Target, Internalin-A: MDKFEIRDDENGVGKVLILKGSWSDHVLNYMLSNNIKALRLANSLGFKERDISFISKLTFLKSLEIYVWDATGLKSIESLPQLEVLGLQCKSQQKIDFFELFRFEGFFSYLV

Starting antibody Fv: VH: EVQLVQSGPELKKPGASVKVSCKASGYTFTRSSINWVRQAPGQGLEWMGWIITKNGVPTYADDFKGRFVFSLDTSVSTAYLQISSLKAEDTAVYYCERLTGLGNWGQGTLVTVSS VL: DIQVTQSPSSLSASVGDRVTITCITSTDIGPFLNWYQQKPGKVPKLLISGTDYLQPGVPSRFSGSGSGTDFTLTISSLQPEDVATYYCLQPFERTWTFGQGTKVEIK

Predicted complex (target, then binder):
Amino acid sequence: MDKFEIRDDENGVGKVLILKGSWSDHVLNYMLSNNIKALRLANSLGFKERDISFISKLTFLKSLEIYVWDATGLKSIESLPQLEVLGLQCKSQQKIDFFELFRFEGFFSYLV
Amino acid sequence: EVQLVQSGPELKKPGASVKVSCKASGYTFTRSSINWVRQAPGQGLEWMGWIITKNGVPTYADDFKGRFVFSLDTSVSTAYLQISSLKAEDTAVYYCERLTGLGNWGQGTLVTVSS
Amino acid sequence: DIQVTQSPSSLSASVGDRVTITCITSTDIGPFLNWYQQKPGKVPKLLISGTDYLQPGVPSRFSGSGSGTDFTLTISSLQPEDVATYYCLQPFERTWTFGQGTKVEIK
Repeated sequence: MDKFEIRDDENGVGKVLILKGSWSDHVLNYMLSNNIKALRLANSLGFKERDISFISKLTFLKSLEIYVWDATGLKSIESLPQLEVLGLQCKSQQKIDFFELFRFEGFFSYLV
Repeated sequence: EVQLVQSGPELKKPGASVKVSCKASGYTFTRSSINWVRQAPGQGLEWMGWIITKNGVPTYADDFKGRFVFSLDTSVSTAYLQISSLKAEDTAVYYCERLTGLGNWGQGTLVTVSS
Repeated sequence: DIQVTQSPSSLSASVGDRVTITCITSTDIGPFLNWYQQKPGKVPKLLISGTDYLQPGVPSRFSGSGSGTDFTLTISSLQPEDVATYYCLQPFERTWTFGQGTKVEIK
């Protein structure tokens, strides 16, 4: 069973991979092979993990959307040198992560 | 201090166009999307969509795909809402909002469309 | 699109009364529901984000609760300055949907 889907990214960065299961090297290889530079993690779309620290390996990402209620590992976003667009909706108590995210250029959407 | 200052009220006839401005200050303009919300007189709030200020890519709510166009001038930290082929039902207050979850709203711009 | 049904559309209560306003969403939105207050002639003011997080400067008589699809705003003791229209907002992911509003008046 496929653990992800591909859509046109409305944020202007080609195709987006919507992860519906756990992160794996299969997903990484798929993104690299298909030149996919956008990732969406959403509880509503099937992503159930809280730890998103795996994104630190995705240095090619230009767009990242994290709609994960209890996300942990948000500091890993700092490892993404090519990021142009960031969407974020997580619990508002992560103010330290918020300060660090203001160092990126891009848009922000988050709950406080 | 974050501020969103909108252009003044507009009185227009049906069929005309209008362009509402929203000038931002107190933060780096390209780091937060700008949201647009309208409110017809005596009615509720209605989301229109947003525009990514980094790259100018808009997202429109379904009811606002067509005559409504979001745009930017990043050199003056300003977002714009343009409405073409104005109809009487476009009469409303139009708000811009900084899409951060922190509740930063412009003061609103009344657009009145009357024959 | 996610639909939001807010009730009641209006209410009238005495100073000191407990007031509750409800919003029901067509799909599970987790904790991502906000409450706004709009006084006559004023811009909307964010009261509560994320179901229950009271914004700075908002009186403690306001509280929020719920999750998933059912959400409640409570004013524990209504005051004259609370006369306003209240809106819930689902800002979940890539779309916003406002409830239709609840007009609160003093008897």

All structures and binding outcomes here were computed, and none was tested by experiment.

## Design 1

The swaps were H:p.Ile52Lys/L:p.Phe92Ile (H: and L: mark the binder's heavy and light chains, target residues have no prefix, and each chain is numbered sequentially). H:Ile52 had rested against Asn11, and L:Phe92 against Ser44. Following these swaps, the target was predicted to be bound far worse than by the starting sequence, which remained the parent. The complex could not be modeled reliably, so neither swap could be singled out.

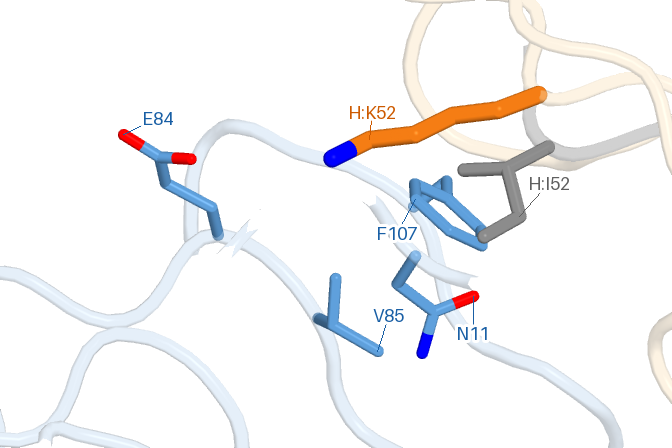
H:p.Ile52Lys, with the old side chain gray, the new one orange, and target residues Asn11, Glu84, Val85 and Phe107 blue. Here and below, any dashes link polar atoms that lie close in one sampled model; the description keeps to bonds found in a majority of the models.

## Design 2

Before H:p.Arg31Lys/H:p.Val57Asn/H:p.Gly101Arg, H:Arg31 had hydrogen-bonded to the Phe104 backbone and touched Phe108, H:Val57 had met Asn11, and H:Gly101 had grazed Tyr110 and Val112. The set was evaluated for its effect on binding, and the computed call was favorable, making this the parent sequence.

H:Lys31 lay against Phe99 and bonded to its backbone, H:Asn57 reached Gly12 as well as Asn11, and L:Arg94 gained a hydrogen bond to the Glu10 backbone. H:Arg101 found no lasting partner. The new backbone bonds may have helped, but no swap was isolated.

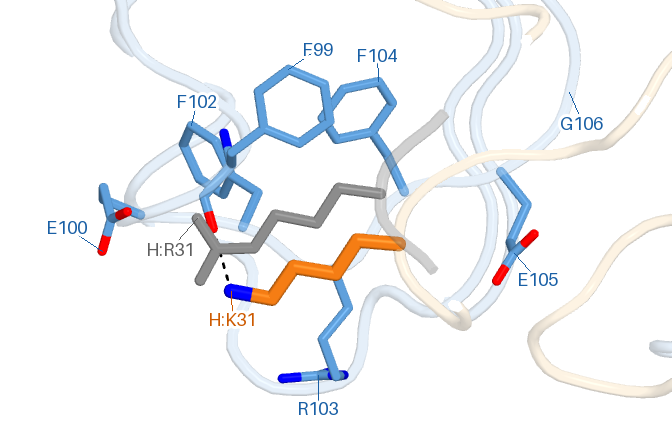
H:p.Arg31Lys beside target residues including Phe99, Phe104 and Glu105.

## Design 3

The swaps H:p.Trp50Ala/H:p.Ile52Asn/L:p.Phe32Ser removed hydrophobic side chains. H:Trp50 had touched Phe107; H:Ile52 had met Asn11, Val85 and Glu105; and L:Phe32 had contacted Trp69, Gln89, Cys90 and Leu111. With the binder so modified, its predicted affinity held roughly steady, and the parent sequence was kept.

H:Ala50 lost contact, L:Ser32 only skimmed Trp69 and Gln89, and the binder shifted. New hydrogen bonds, from H:Asn52 and H:Asn55 to Glu84 and from L:Ser49 to Gln94, plausibly offset the lost packing.

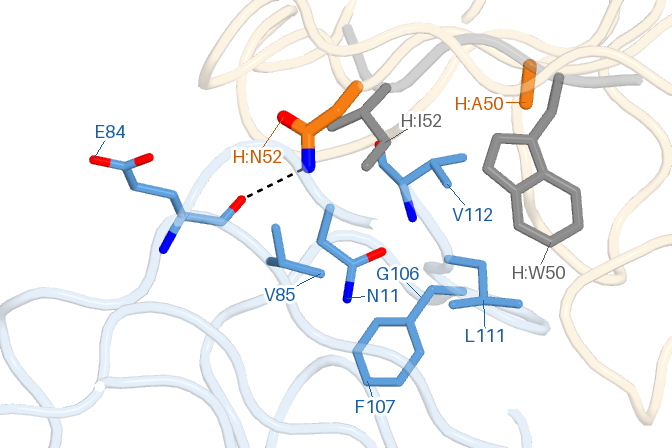
H:p.Trp50Ala/H:p.Ile52Asn near target residues including Asn11, Glu84, Val85 and Phe107.

## Design 4

Both swaps in H:p.Thr53Trp/H:p.Asn57Leu lay in CDR-H2, where H:Thr53 had hydrogen-bonded to Glu105 through backbone and side chain, and H:Asn57 had touched Asn11 and Gly12. For this variant, binding was expected to decrease relative to the parent sequence.

H:Trp53 made no stable contact, and H:Leu57 kept only Asn11. H:Ile52 also lost Val85, and L:Arg94 its bond to the Glu10 backbone. Trading small polar groups for hydrophobic ones probably suited these polar loops poorly.

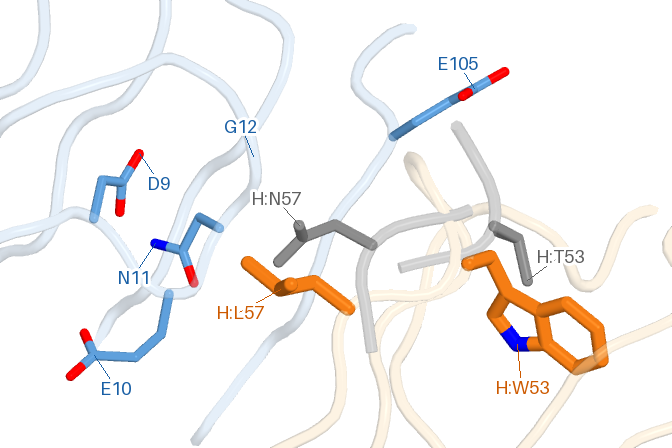
H:p.Thr53Trp/H:p.Asn57Leu with target residues Asp9 to Gly12 and Glu105.

## Design 5

In L:p.Gly30Ser/L:p.Tyr53Asn, the outgoing CDR-L1 glycine had brushed Trp69 and the CDR-L2 tyrosine had leaned on Val112. With the pair introduced, the predicted verdict for binding was impairment.

L:Ser30 held no contact, while L:Asn53 only grazed Trp69, Lys91 and Gln94. Losing the aromatic ring was a plausible cost, although the serine could also have contributed.

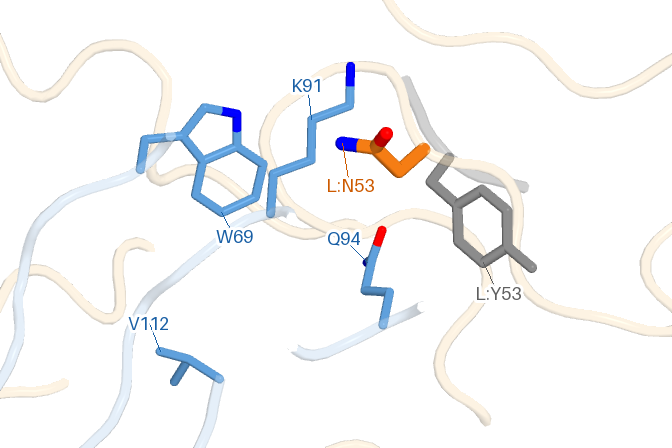
L:p.Tyr53Asn with target residues Trp69, Lys91, Gln94 and Val112.

## Design 6

Next came H:p.Ser32Thr/L:p.Phe32Ser/L:p.Arg94Asp. H:Ser32 had lightly met Phe99 and Glu105, and L:Phe32 had sat against Trp69, Gln89, Cys90 and Leu111. L:Arg94 had formed salt bridges with Glu10 and Glu65, hydrogen-bonded to Asn11 and the Glu10 backbone, and touched Tyr67. Following these swaps, the target was predicted to be bound far worse than by the parent sequence.

No dependable binding arrangement emerged. Aspartate facing the glutamates would likely be repelled despite nearby Arg40, though its effect was not separated from the others.

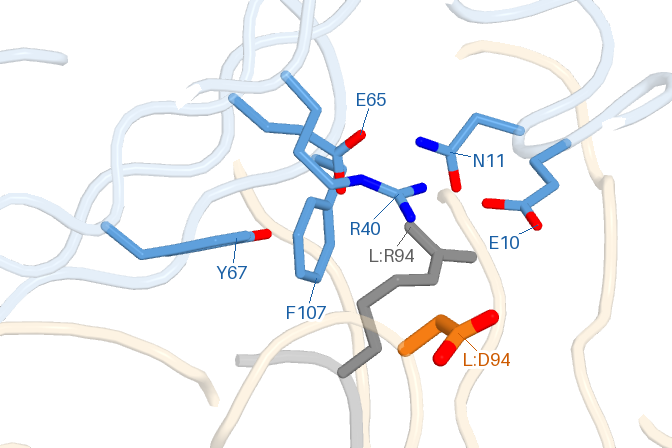
L:p.Arg94Asp among target residues including Glu10, Asn11, Arg40 and Glu65.

## Design 7

The swaps L:p.Ile29Phe/L:p.Pro31Phe altered CDR-L1, where L:Ile29 had lacked a consistent partner and L:Pro31 had touched Trp69. The pair was evaluated for binding, and the computed call was favorable, so it entered the parent sequence.

L:Phe29 reached Asn43 and Ser44, L:Phe31 covered Asn43 and Trp69, and L:Trp96 picked up Tyr110. Together, the larger rings probably filled space left open beside these target loops.

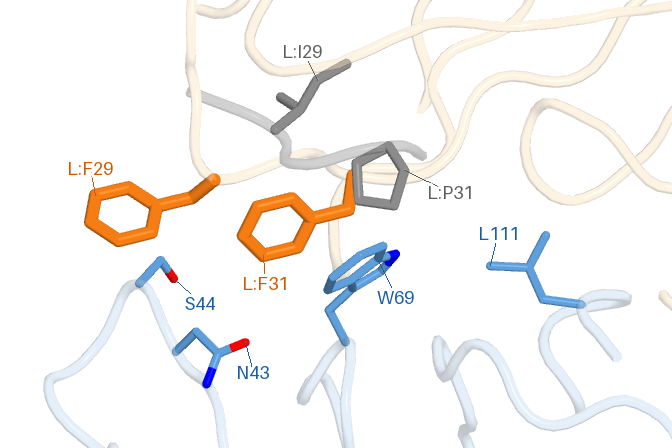
L:p.Ile29Phe/L:p.Pro31Phe with target residues Asn43, Ser44, Trp69 and Leu111.

## Design 8

The lone swap H:p.Lys54Ser replaced a CDR-H2 lysine that had lain against Glu84 and formed a salt bridge with Glu105. Through this change, the binder's modeled affinity fell.

H:Ser54 made only glancing contact with Glu84. This acidic patch appeared to prefer lysine's length and positive charge.

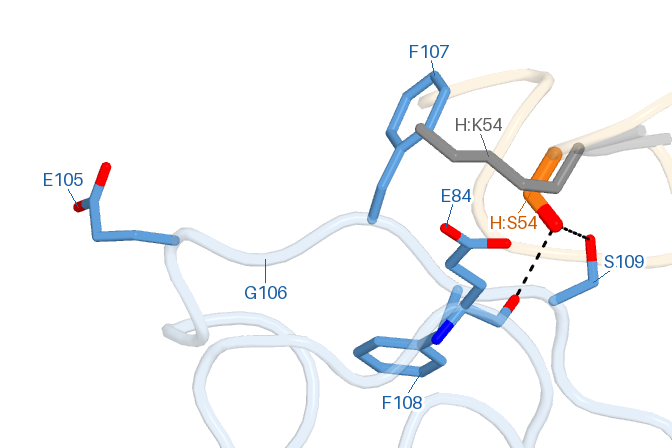
H:p.Lys54Ser with target residues Glu84 and Glu105 to Ser109.

## Design 9

In the parent of L:p.Tyr53Asn/L:p.Pro91Ala, L:Tyr53 had no persistent contact, while the backbone of L:Pro91 hydrogen-bonded to Gln89. Once this variant was considered, binding was expected to stay about level, and the parent sequence was retained.

L:Asn53 brushed Gln94, and L:Ala91 kept the backbone bond. H:Ser33 and H:Ile52 lost Phe107, and L:Phe31 lost Asn43. The contacts did not explain why those losses were tolerated.

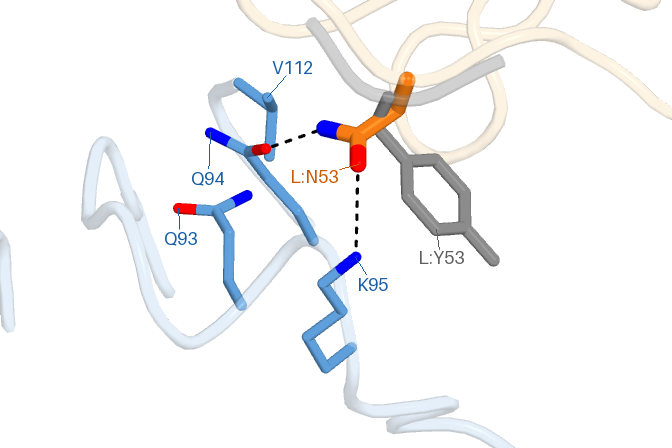
L:p.Tyr53Asn with target residues Gln93, Gln94, Lys95 and Val112.

## Design 10

The set H:p.Asn57Val/H:p.Arg101Gly/L:p.Glu93Gly restored two starting residues and altered CDR-L3. H:Asn57 had touched Asn11 and Gly12, and H:Arg101 by now had a salt bridge with Asp97 and contact with Val112. L:Glu93 had hydrogen-bonded to Ser44, rested on Tyr67 and bonded to Gln89 through its backbone. With these swaps introduced, the predicted verdict was severe impairment.

H:Val57 kept only Asn11, H:Gly101 grazed Tyr110, and L:Gly93 retained just the backbone bond. The binder shifted, with L:Phe29 and L:Phe31 leaving Asn43. Stripping two charged side chains probably removed anchors that new L:Phe32 contacts with Tyr67 and Val68 could not replace.

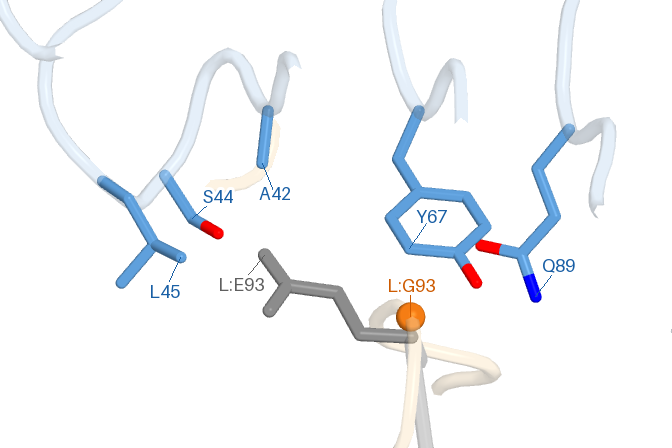
L:p.Glu93Gly with target residues Ala42, Ser44, Leu45, Tyr67 and Gln89.

## Design 11

The swap H:p.Ile52Val took one carbon from a side chain that had nestled against Asn11, Val85 and Phe107. Following it, the target was predicted to be bound far worse than by the parent sequence.

H:Val52 touched Val85 and Phe108 but no longer Asn11. Elsewhere, H:Ser33 lost Phe107, and L:Phe29 lost Asn43 and Ser44. Isoleucine's extra reach may have helped seat both chains in this arrangement.

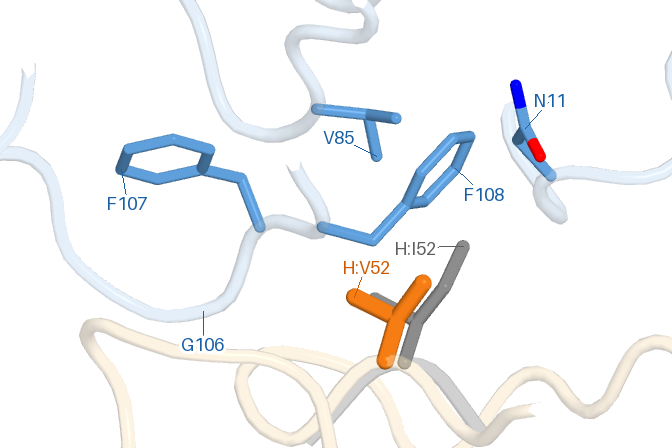
H:p.Ile52Val with target residues Asn11, Val85 and Gly106 to Phe108.

## Design 12

Before L:p.Phe31Arg/L:p.Glu93Gly, L:Phe31 had covered Asn43 and Trp69, and L:Glu93 had engaged Ser44, Tyr67 and Gln89. The pair was evaluated for binding, and the computed call was strongly unfavorable.

L:Arg31 kept only Trp69, and L:Gly93 scarcely reached Tyr67 and Gln89. L:Phe29 lost Asn43, and L:Trp96 lost Tyr110. The glycine, shared with design 10, was a likely cause, but it was never tried alone.

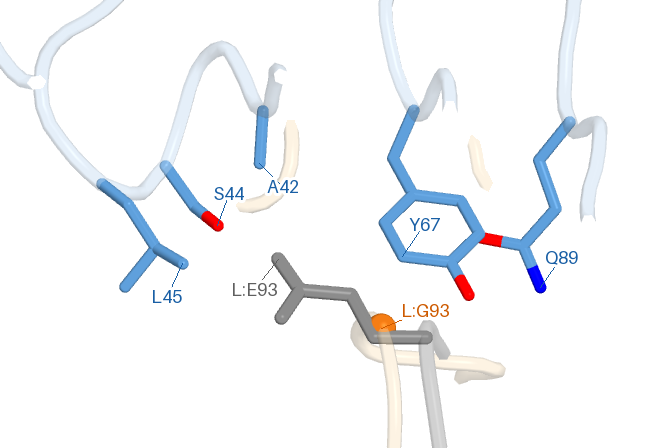
L:p.Glu93Gly beside target residues including Ser44, Tyr67 and Gln89.

## Design 13

Here L:p.Pro91Ala came alone, replacing the CDR-L3 proline whose backbone had bonded to Gln89. Through this swap, the binder's predicted affinity rose, and the design became the parent sequence.

L:Ala91 only skimmed Gln89 and L:Phe31 lost Asn43, but L:Phe32 gained Gln93, and L:Ser49 and the L:Gly50 backbone hydrogen-bonded to Gln94. Removing the rigid proline may have let the light chain settle against this helix. Comparison with design 9 suggested that L:p.Tyr53Asn had cancelled the benefit there.

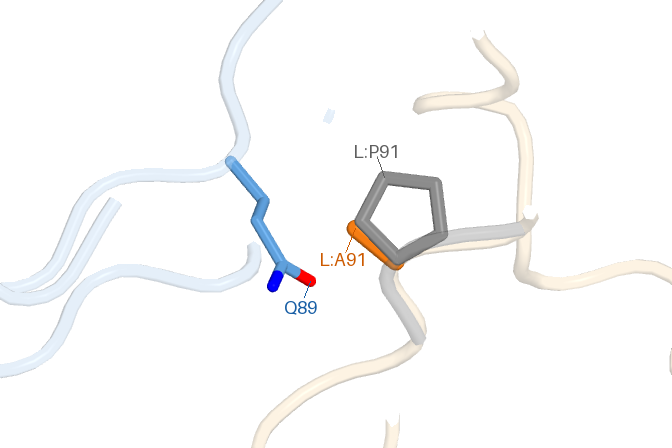
L:p.Pro91Ala with target residue Gln89.

## Design 14

The swap H:p.Ser33Tyr replaced a CDR-H1 serine in faint contact with Ser109, Tyr110 and Leu111. For this variant, binding was expected to decrease relative to the parent sequence.

H:Tyr33 rested on Ser109. The ring may have been too bulky here, though the contacts gave no clear explanation.

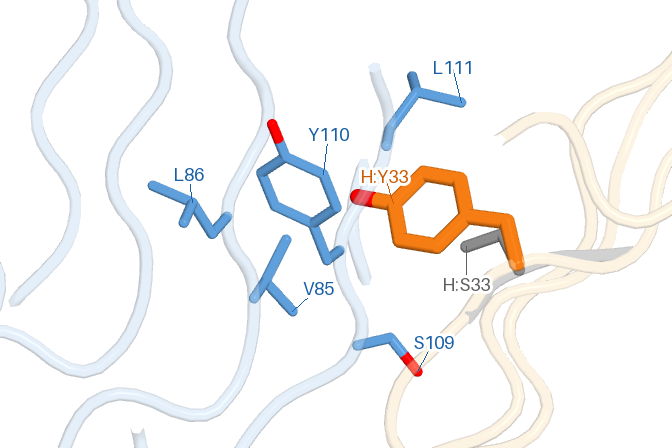
H:p.Ser33Tyr with target residues Val85, Leu86 and Ser109 to Leu111.

## Design 15

Before H:p.Ile52Met/H:p.Leu99Ile/L:p.Ser49Arg, H:Ile52 had touched Asn11, Val85 and Leu111, H:Leu99 had met Leu111 and Val112, and the framework residue L:Ser49 had hydrogen-bonded to Gln94. With these swaps introduced, the predicted verdict was impairment.

H:Met52 exchanged Leu111 for Phe108, H:Ile99 moved to Ser109, and L:Arg49 left Gln94 for Val112. Losing the Leu111 packing and the Gln94 bond probably outweighed a new hydrogen bond from H:Asn57 to the Glu10 backbone.

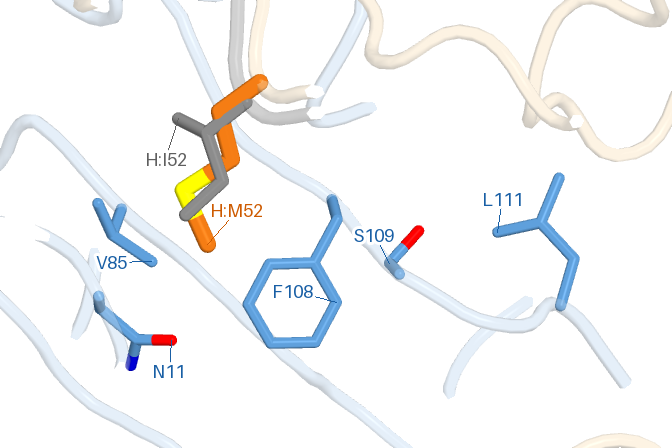
H:p.Ile52Met with target residues Asn11, Val85, Phe108, Ser109 and Leu111.

## Resulting sequence

Design 13 was the best overall, with a confidently modeled interface and far better predicted binding than the start. It carried H:p.Arg31Lys/H:p.Val57Asn/H:p.Gly101Arg/L:p.Ile29Phe/L:p.Pro31Phe/L:p.Pro91Ala.

Sequence: VH: EVQLVQSGPELKKPGASVKVSCKASGYTFTKSSINWVRQAPGQGLEWMGWIITKNGNPTYADDFKGRFVFSLDTSVSTAYLQISSLKAEDTAVYYCERLTRLGNWGQGTLVTVSS VL: DIQVTQSPSSLSASVGDRVTITCITSTDFGFFLNWYQQKPGKVPKLLISGTDYLQPGVPSRFSGSGSGTDFTLTISSLQPEDVATYYCLQAFERTWTFGQGTKVEIK

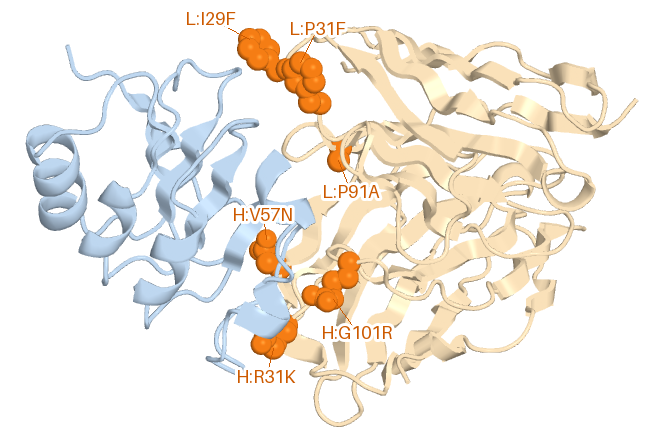
The whole final complex, with the target pale blue, the binder pale orange and side chains that differ from the start as orange spheres.

## What the predictions favored

The predictions favored positive side chains facing the target's acidic residues: L:Arg94 at Glu10 and Glu65, H:Lys54 near Glu84 and Glu105, and H:Arg101 at Asp97. They favored aromatic rings at L:29, L:31 and L:32 across Asn43, Ser44 and Trp69, and hydrophobic packing from H:Ile52 and H:Leu99 around Val85, Leu111 and Val112. Polar contacts completed the interface, with H:Thr53 at Ser109, H:Asn57 at Asn11 and Gly12, L:Glu93 at Ser44 and L:Ser49 at Gln94.

Single swaps gave the clearest guidance, favoring alanine over proline at L:91 and disfavoring valine at H:52, serine at H:54 and tyrosine at H:33. Less directly, the predictions for combined swaps argued against asparagine at L:53, glycine at L:93 and a negative charge at L:94.